Target, a FaeA-like protein from Enterobacterales: MAELKVTRRESLRLQHALLIALQQLAPSVTNNRLPPQTSWPSTRQLAMALDIGIYRARYLLLDMVRKNHVVVSNSAVNNSLRWFPIEKTIPSPADNSLPDKVINK

Starting binder, a nanobody (VHH): EVQLVESGGGLVQPGGSLRLSCAASGSTSGINFMAWYRQAPGKGRELVAGIFSSGLTLYADSVKGRFTISRDNAKNTLYLQMNSLRPEDTAVYYCAFSRTNSAMASSADYWGQGTLVTVSS

The site on the target includes strand residues Val70 to Val72, helix residues such as Gln37, Val65, Ile86 and Thr89, and loop residues such as Asn32 to Leu34, Trp40, Asn68, Ser73 and Asn74. The nanobody meets it mainly through its CDR2 and CDR3 loops. Numbering runs sequentially along each chain, without an antibody scheme.

Every structure and outcome here is computed, and nothing has been measured. Each variant is compared with the parent sequence, the best design up to that point.

## Variant 1: Asn101Phe

Problem: What does Asn101Phe, in the binder's CDR3, do to binding?

Solution: It is predicted to weaken binding greatly. Asn101 hydrogen-bonds to target Asn68 and lies against Val71 and Ile86. Phenylalanine cannot make that side-chain bond, but the variant has no reliable pose, so the cause is uncertain.

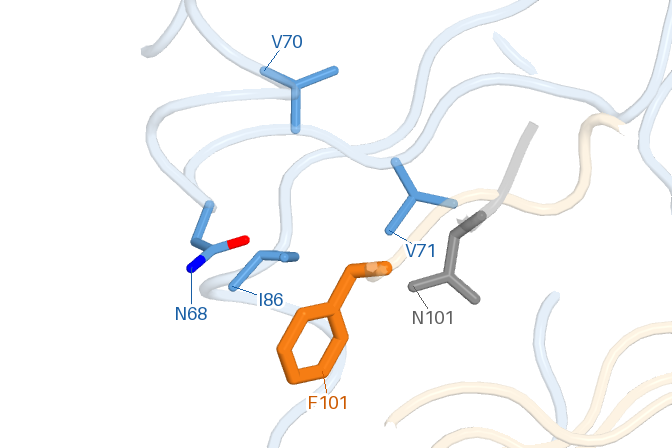
Asn101Phe near target Asn68, Val71 and Ile86, with the old side chain gray, the new one orange and target residues blue. In every panel, a dashed line is a polar contact in that particular model; the description keeps to bonds found in a majority of the models.

## Variant 2: Leu56Ile

Problem: How does the CDR2 change Leu56Ile fare?

Solution: Computed binding goes down. Leu56 rests on target Val29, Asn32 and Leu34. Its isomer yields no dependable model of the complex, leaving no contacts to explain the loss.

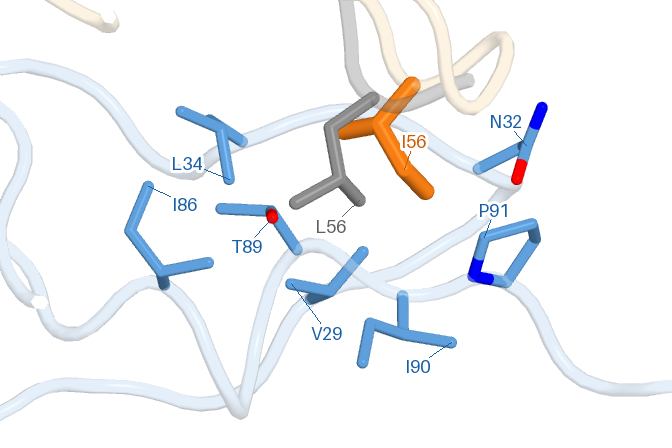
Leu56Ile with target Val29, Asn32, Leu34 and Thr89.

## Variant 3: Ala103Leu

Problem: What follows from Ala103Leu in CDR3?

Solution: The modelled interaction gets stronger, and this becomes the parent sequence. Alanine makes a backbone hydrogen bond with target Val72 and touches Asn74. Leucine keeps both and also reaches Gln37, Trp40, Val71 and Ser73, probably filling a partly hydrophobic hollow. Binder Phe52 gains target Ile86 and binder Met104 gains Leu81, although binder Leu56 and Leu58 give up some packing.

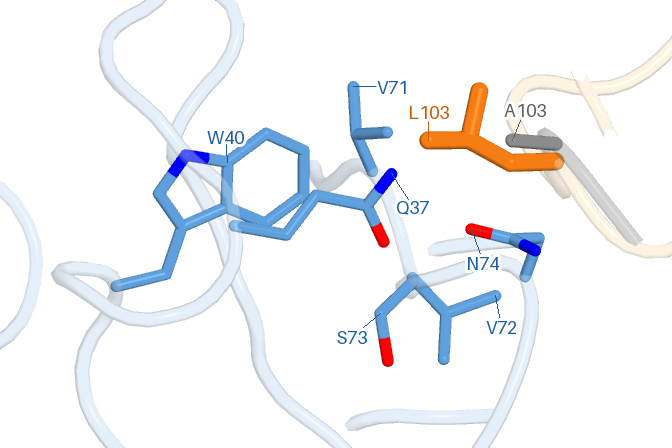
Ala103Leu among target Gln37, Trp40 and Val71 to Asn74.

## Variant 4: Ser102Lys

Problem: What does Ser102Lys, a longer and charged side chain in CDR3, do?

Solution: It is predicted to be harmful. Serine only grazes target Val65 and Val72. Lysine lies against both, while binder Met104 loses target Leu81. A long side chain here may displace the loop, and valines offer a charge no partner.

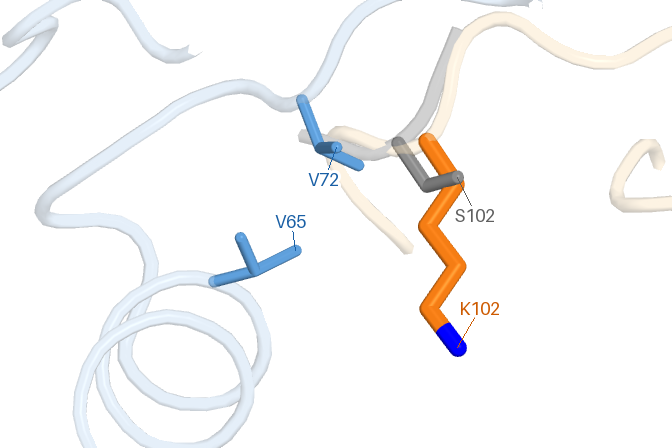
Ser102Lys beside target Val65 and Val72.

## Variant 5: Leu56Val

Problem: How does Leu56Val, which shortens a CDR2 side chain, compare?

Solution: Computed binding stays about level, so the parent keeps leucine. Leu56 now touches only target Asn32, whereas valine adds Leu34 and Thr89. Binder Ser54 gains contacts with target Thr89 and Ile90, but binder Phe52 loses Ile86, and these shifts may cancel. Valine branches next to the backbone as isoleucine does, so branching alone cannot explain Leu56Ile.

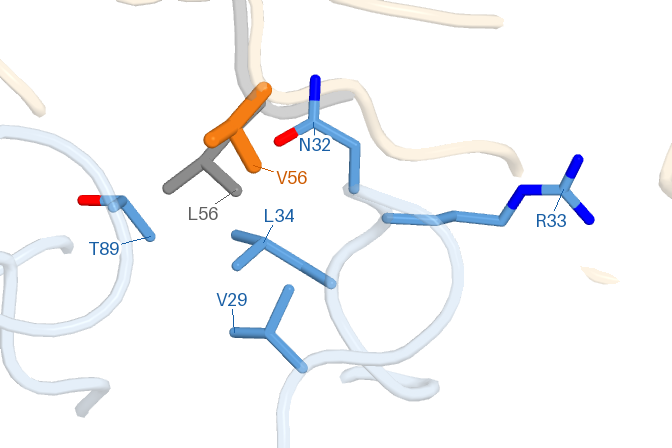
Leu56Val near target Asn32, Leu34 and Thr89.

## Variant 6: Leu103Gly

Problem: What happens with Leu103Gly in CDR3?

Solution: The modelled interaction gets far weaker, and no trustworthy pose emerges. Glycine has no side chain to replace leucine's packing on target Trp40, Val71 and their neighbors. Its flexibility may also loosen the backbone that pairs with Val72.

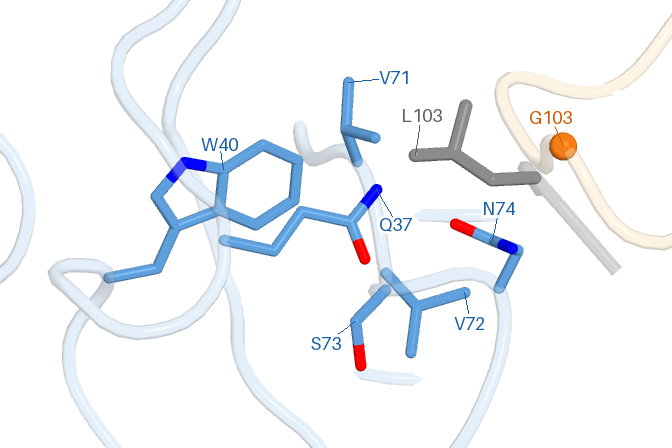
Leu103Gly among target Gln37, Trp40 and Val71 to Asn74.

## Variant 7: Arg99Thr

Problem: What is the effect of Arg99Thr, which removes a charge from CDR3?

Solution: It is predicted to be harmless, without a gain, and arginine stays. Either residue merely brushes target Asn68, so this side chain probably contributes little to the interface.

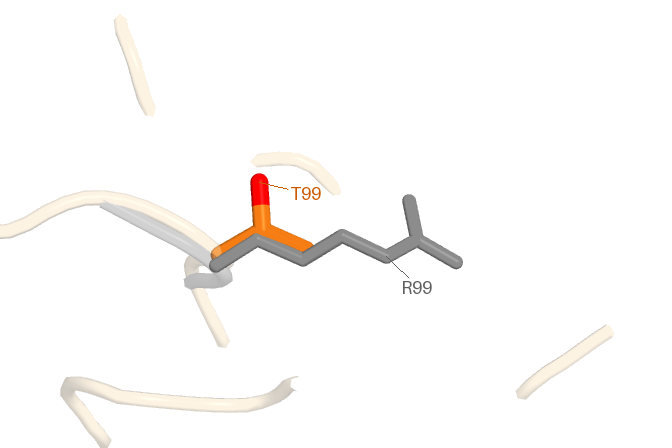
Arg99Thr, with no target residue close enough to be drawn.

## Variant 8: Leu103Ile

Problem: How does Leu103Ile, a swap of isomers in CDR3, turn out?

Solution: Computed binding goes down sharply. Isoleucine touches target Val72, Ser73 and Asn74 but misses Gln37, Trp40 and Val71. The backbone bonds from binder positions 101 and 103 to Val72 both disappear, as does the contact of binder Met104 with Leu81. Branching next to the backbone seems to fit this hollow poorly.

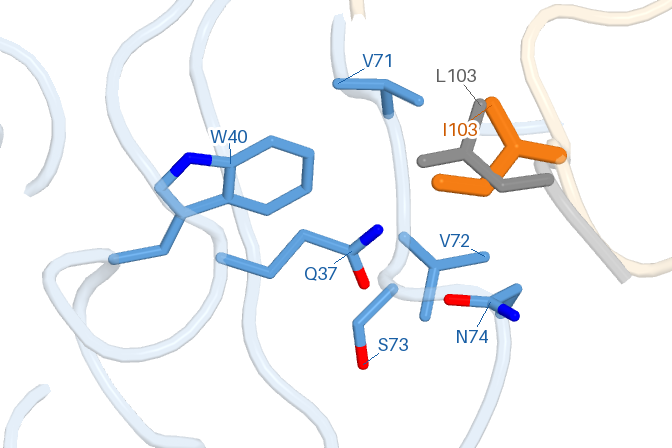
Leu103Ile among target Gln37, Trp40 and Val71 to Asn74.

## Variant 9: Thr57Asp

Problem: What does Thr57Asp, a new negative charge in CDR2, bring?

Solution: The modelled interaction is essentially unchanged, and threonine stays. Both residues make backbone hydrogen bonds with target Asn32 and Leu34. Aspartate trades threonine's additional bond to the Asn32 backbone for a salt bridge with Arg33, apparently an even exchange.

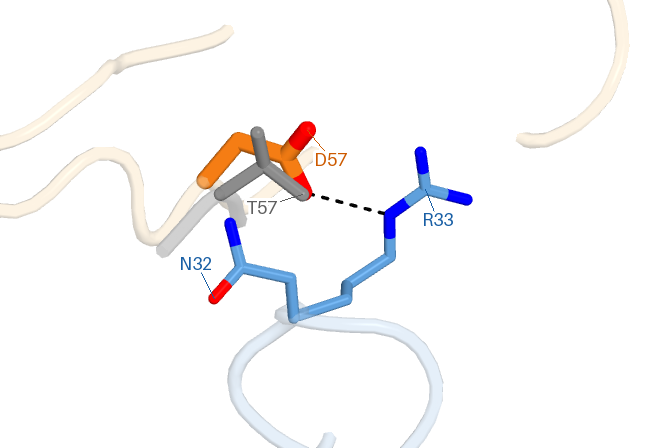
Thr57Asp beside target Asn32 and Arg33.

## Variant 10: Leu103Val

Problem: Where does Leu103Val, in CDR3, leave the design?

Solution: It is predicted to weaken binding severely. Valine keeps the backbone bond with target Val72 and touches Ser73 and Asn74, but falls short of Gln37, Trp40 and Val71. Binder Leu58 regains Gln37. As with isoleucine, the likely trouble is bulk near the backbone without leucine's reach.

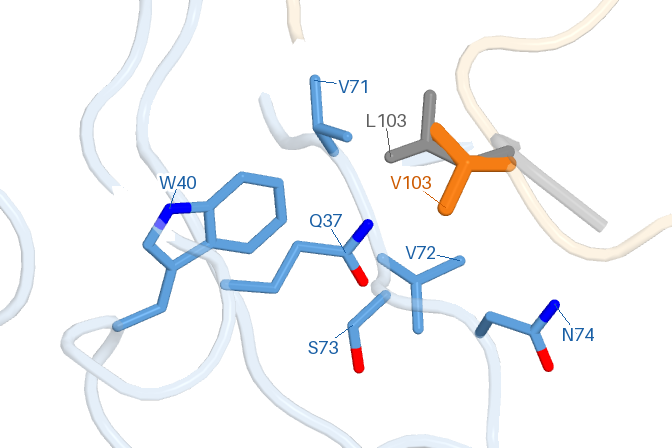
Leu103Val among target Gln37, Trp40 and Val71 to Asn74.

## Variant 11: Phe52Leu

Problem: What comes of Phe52Leu, which replaces an aromatic ring in CDR2?

Solution: Computed binding goes up, and the change is carried forward. Phenylalanine touches target Leu34, Val71 and Ile86, while leucine touches Leu34 and Thr89. Binder Ser54 now meets Thr89 too, and binder Leu56 recovers Val29 and Leu34. The smaller hydrophobic residue may let the whole loop settle better.

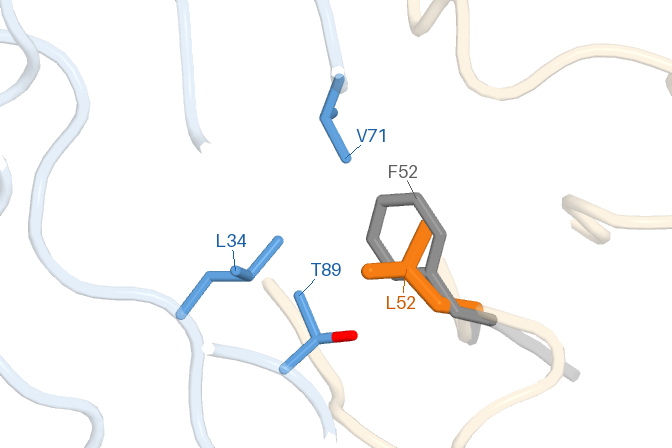
Phe52Leu near target Leu34, Val71 and Thr89, with the old binder laid onto the new pose.

## Variant 12: Ser54Thr

Problem: What does the extra methyl group of Ser54Thr do in CDR2?

Solution: Computed binding holds about steady, so serine remains. Serine rests on target Thr89, and threonine adds hydrogen bonds to that residue, including its backbone. Such bonds may gain little because they replace bonds to water.

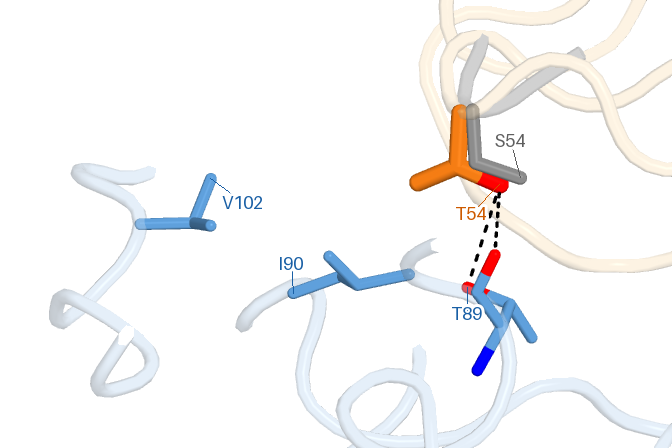
Ser54Thr near target Thr89 and Ile90.

## Variant 13: Leu103Tyr

Problem: How does the aromatic CDR3 change Leu103Tyr fare?

Solution: It is predicted to be very harmful, and the complex cannot be placed with confidence. Tyrosine's rigid ring may be too large for the space leucine occupies between target Trp40, Val71, Ser73 and Asn74.

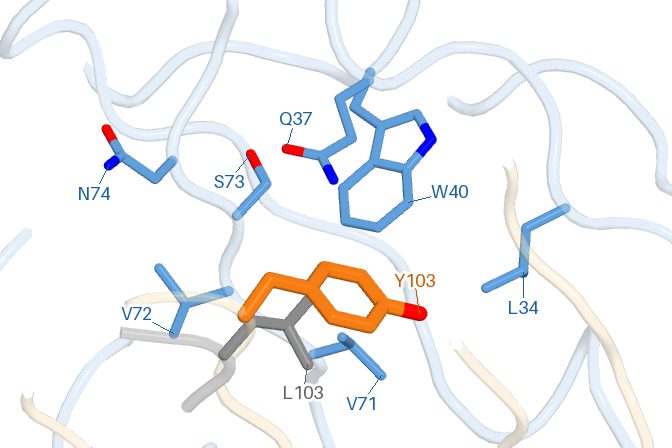
Leu103Tyr among target Leu34, Gln37, Trp40 and Val71 to Asn74.

## Variant 14: Leu103Ala

Problem: What does Leu103Ala, restoring the starting residue, do in the current parent?

Solution: The modelled interaction gets weaker. Alanine keeps the backbone bond with target Val72 and touches Ser73 and Asn74, but loses Trp40 and Val71. The pose shifts: binder Leu52 leaves Leu34 and Thr89 for Ile86, and binder Ser54 loses Thr89. Leu103 thus appears to help position CDR2 as well.

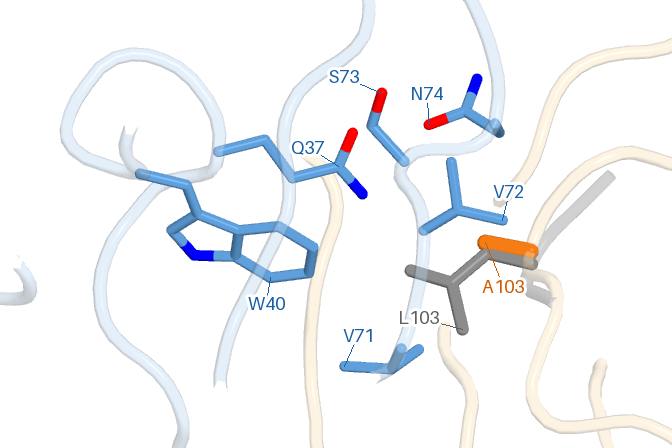
Leu103Ala among target Gln37, Trp40 and Val71 to Asn74.

## Variant 15: Met34Ile

Problem: What is the result of Met34Ile in the binder's CDR1?

Solution: It is predicted to weaken binding. Neither residue makes lasting contact with the target, and elsewhere binder Leu52 gains target Val71 and binder Ser54 bonds to Thr89. These contacts do not explain the decline, which might arise from packing inside the nanobody.

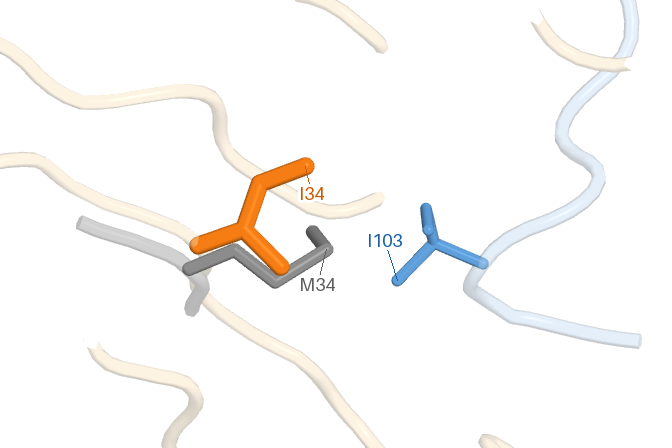
Met34Ile with target Ile103.

## Variant 16: Asn101Phe

Problem: What does Asn101Phe do in a parent that carries Leu52 and Leu103?

Solution: It is predicted to strengthen binding and joins the parent sequence. Phenylalanine packs against target Asn68 where asparagine hydrogen-bonds to it, and it keeps Val71, Ile86 and the backbone bond with Val72. Binder Asn32 also loses its bond to Asn68, and binder Ser54 leaves Thr89. The ring plausibly covers the hydrophobic valine and isoleucine better.

The same change is strongly unfavorable in variant 1, so context matters. Leu103 may steady the loop, or Leu52 may make room at Val71 and Ile86, but no variant separates these possibilities.

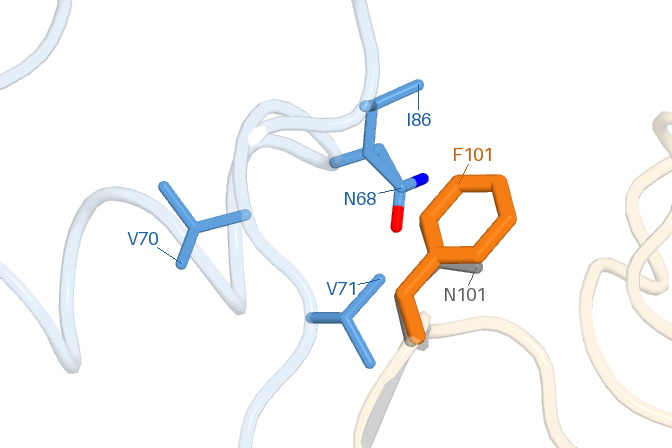
Asn101Phe near target Asn68, Val71 and Ile86.

## Variant 17: Ser102Leu

Problem: How does the hydrophobic CDR3 change Ser102Leu compare?

Solution: Computed binding goes down steeply. Leucine presses on target Val65 and Val72, which serine only skims. The pose moves, and binder Met104 loses Leu81, though binder Asn32 regains its bond to Asn68. Since lysine also costs the Leu81 contact, size is a likelier shared cause than charge.

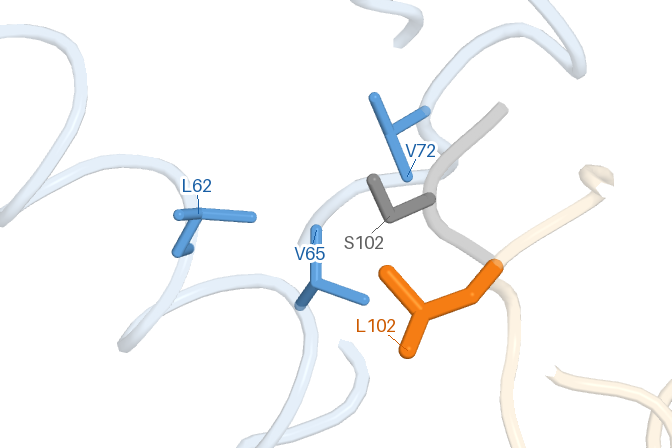
Ser102Leu near target Leu62, Val65 and Val72.

## Variant 18: Tyr59Trp

Problem: What does the larger ring of Tyr59Trp do in CDR2?

Solution: It is predicted to be about neutral, and tyrosine stays. Both rings lie against target Arg33, and tryptophan also reaches target Asn104. The pose shifts and binder Ser54 bonds to the Thr89 backbone, with no evident net benefit.

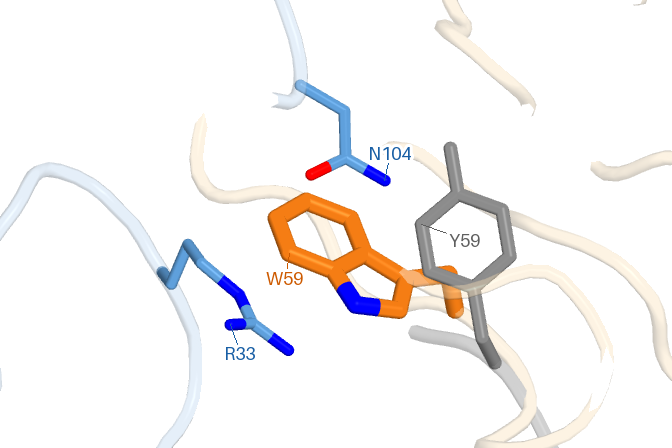
Tyr59Trp beside target Arg33 and Asn104.

## What the target wants

The best design is variant 16, which carries Phe52Leu, Asn101Phe and Ala103Leu. It has a confidently modelled interface and is predicted to bind far more strongly than the starting nanobody.

Final sequence: EVQLVESGGGLVQPGGSLRLSCAASGSTSGINFMAWYRQAPGKGRELVAGILSSGLTLYADSVKGRFTISRDNAKNTLYLQMNSLRPEDTAVYYCAFSRTFSLMASSADYWGQGTLVTVSS

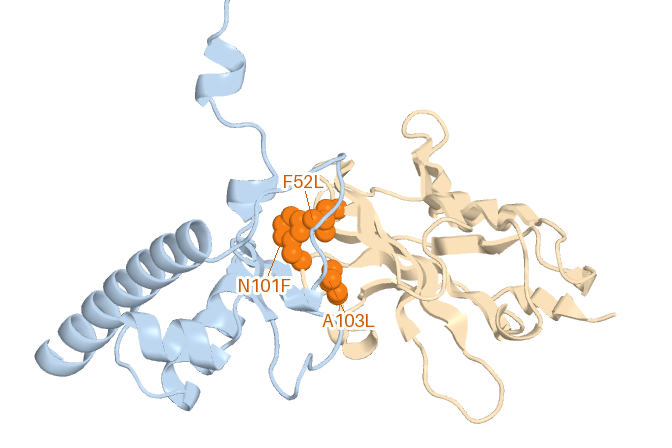
The final complex, with the target pale blue, the binder pale orange and the side chains that differ from the start as orange spheres.

The predictions favor two stretches of backbone pairing, supported by well-fitted hydrophobic side chains. In CDR3, binder positions 101 and 103 bond to the backbone of target Val72. Position 103 needs leucine's shape to reach Trp40 and Val71: alanine is less favorable, and glycine, valine, isoleucine and tyrosine much less so. Position 101 favors phenylalanine against Val71 and Ile86, but only in the design that already has Leu52 and Leu103. Position 102 does best with the small serine, which leaves binder Met104 on target Leu81.

In CDR2, binder position 57 pairs with the backbone of target Asn32 and Leu34 and accepts threonine or aspartate. Position 52 favors leucine over phenylalanine, position 56 takes leucine or valine, and either tyrosine or tryptophan at 59 can lie against Arg33. The predictions argue against bulk at 102 and isoleucine at binder positions 34 and 56, and they give no reward for the added polar bonds at 54 or the salt bridge at 57.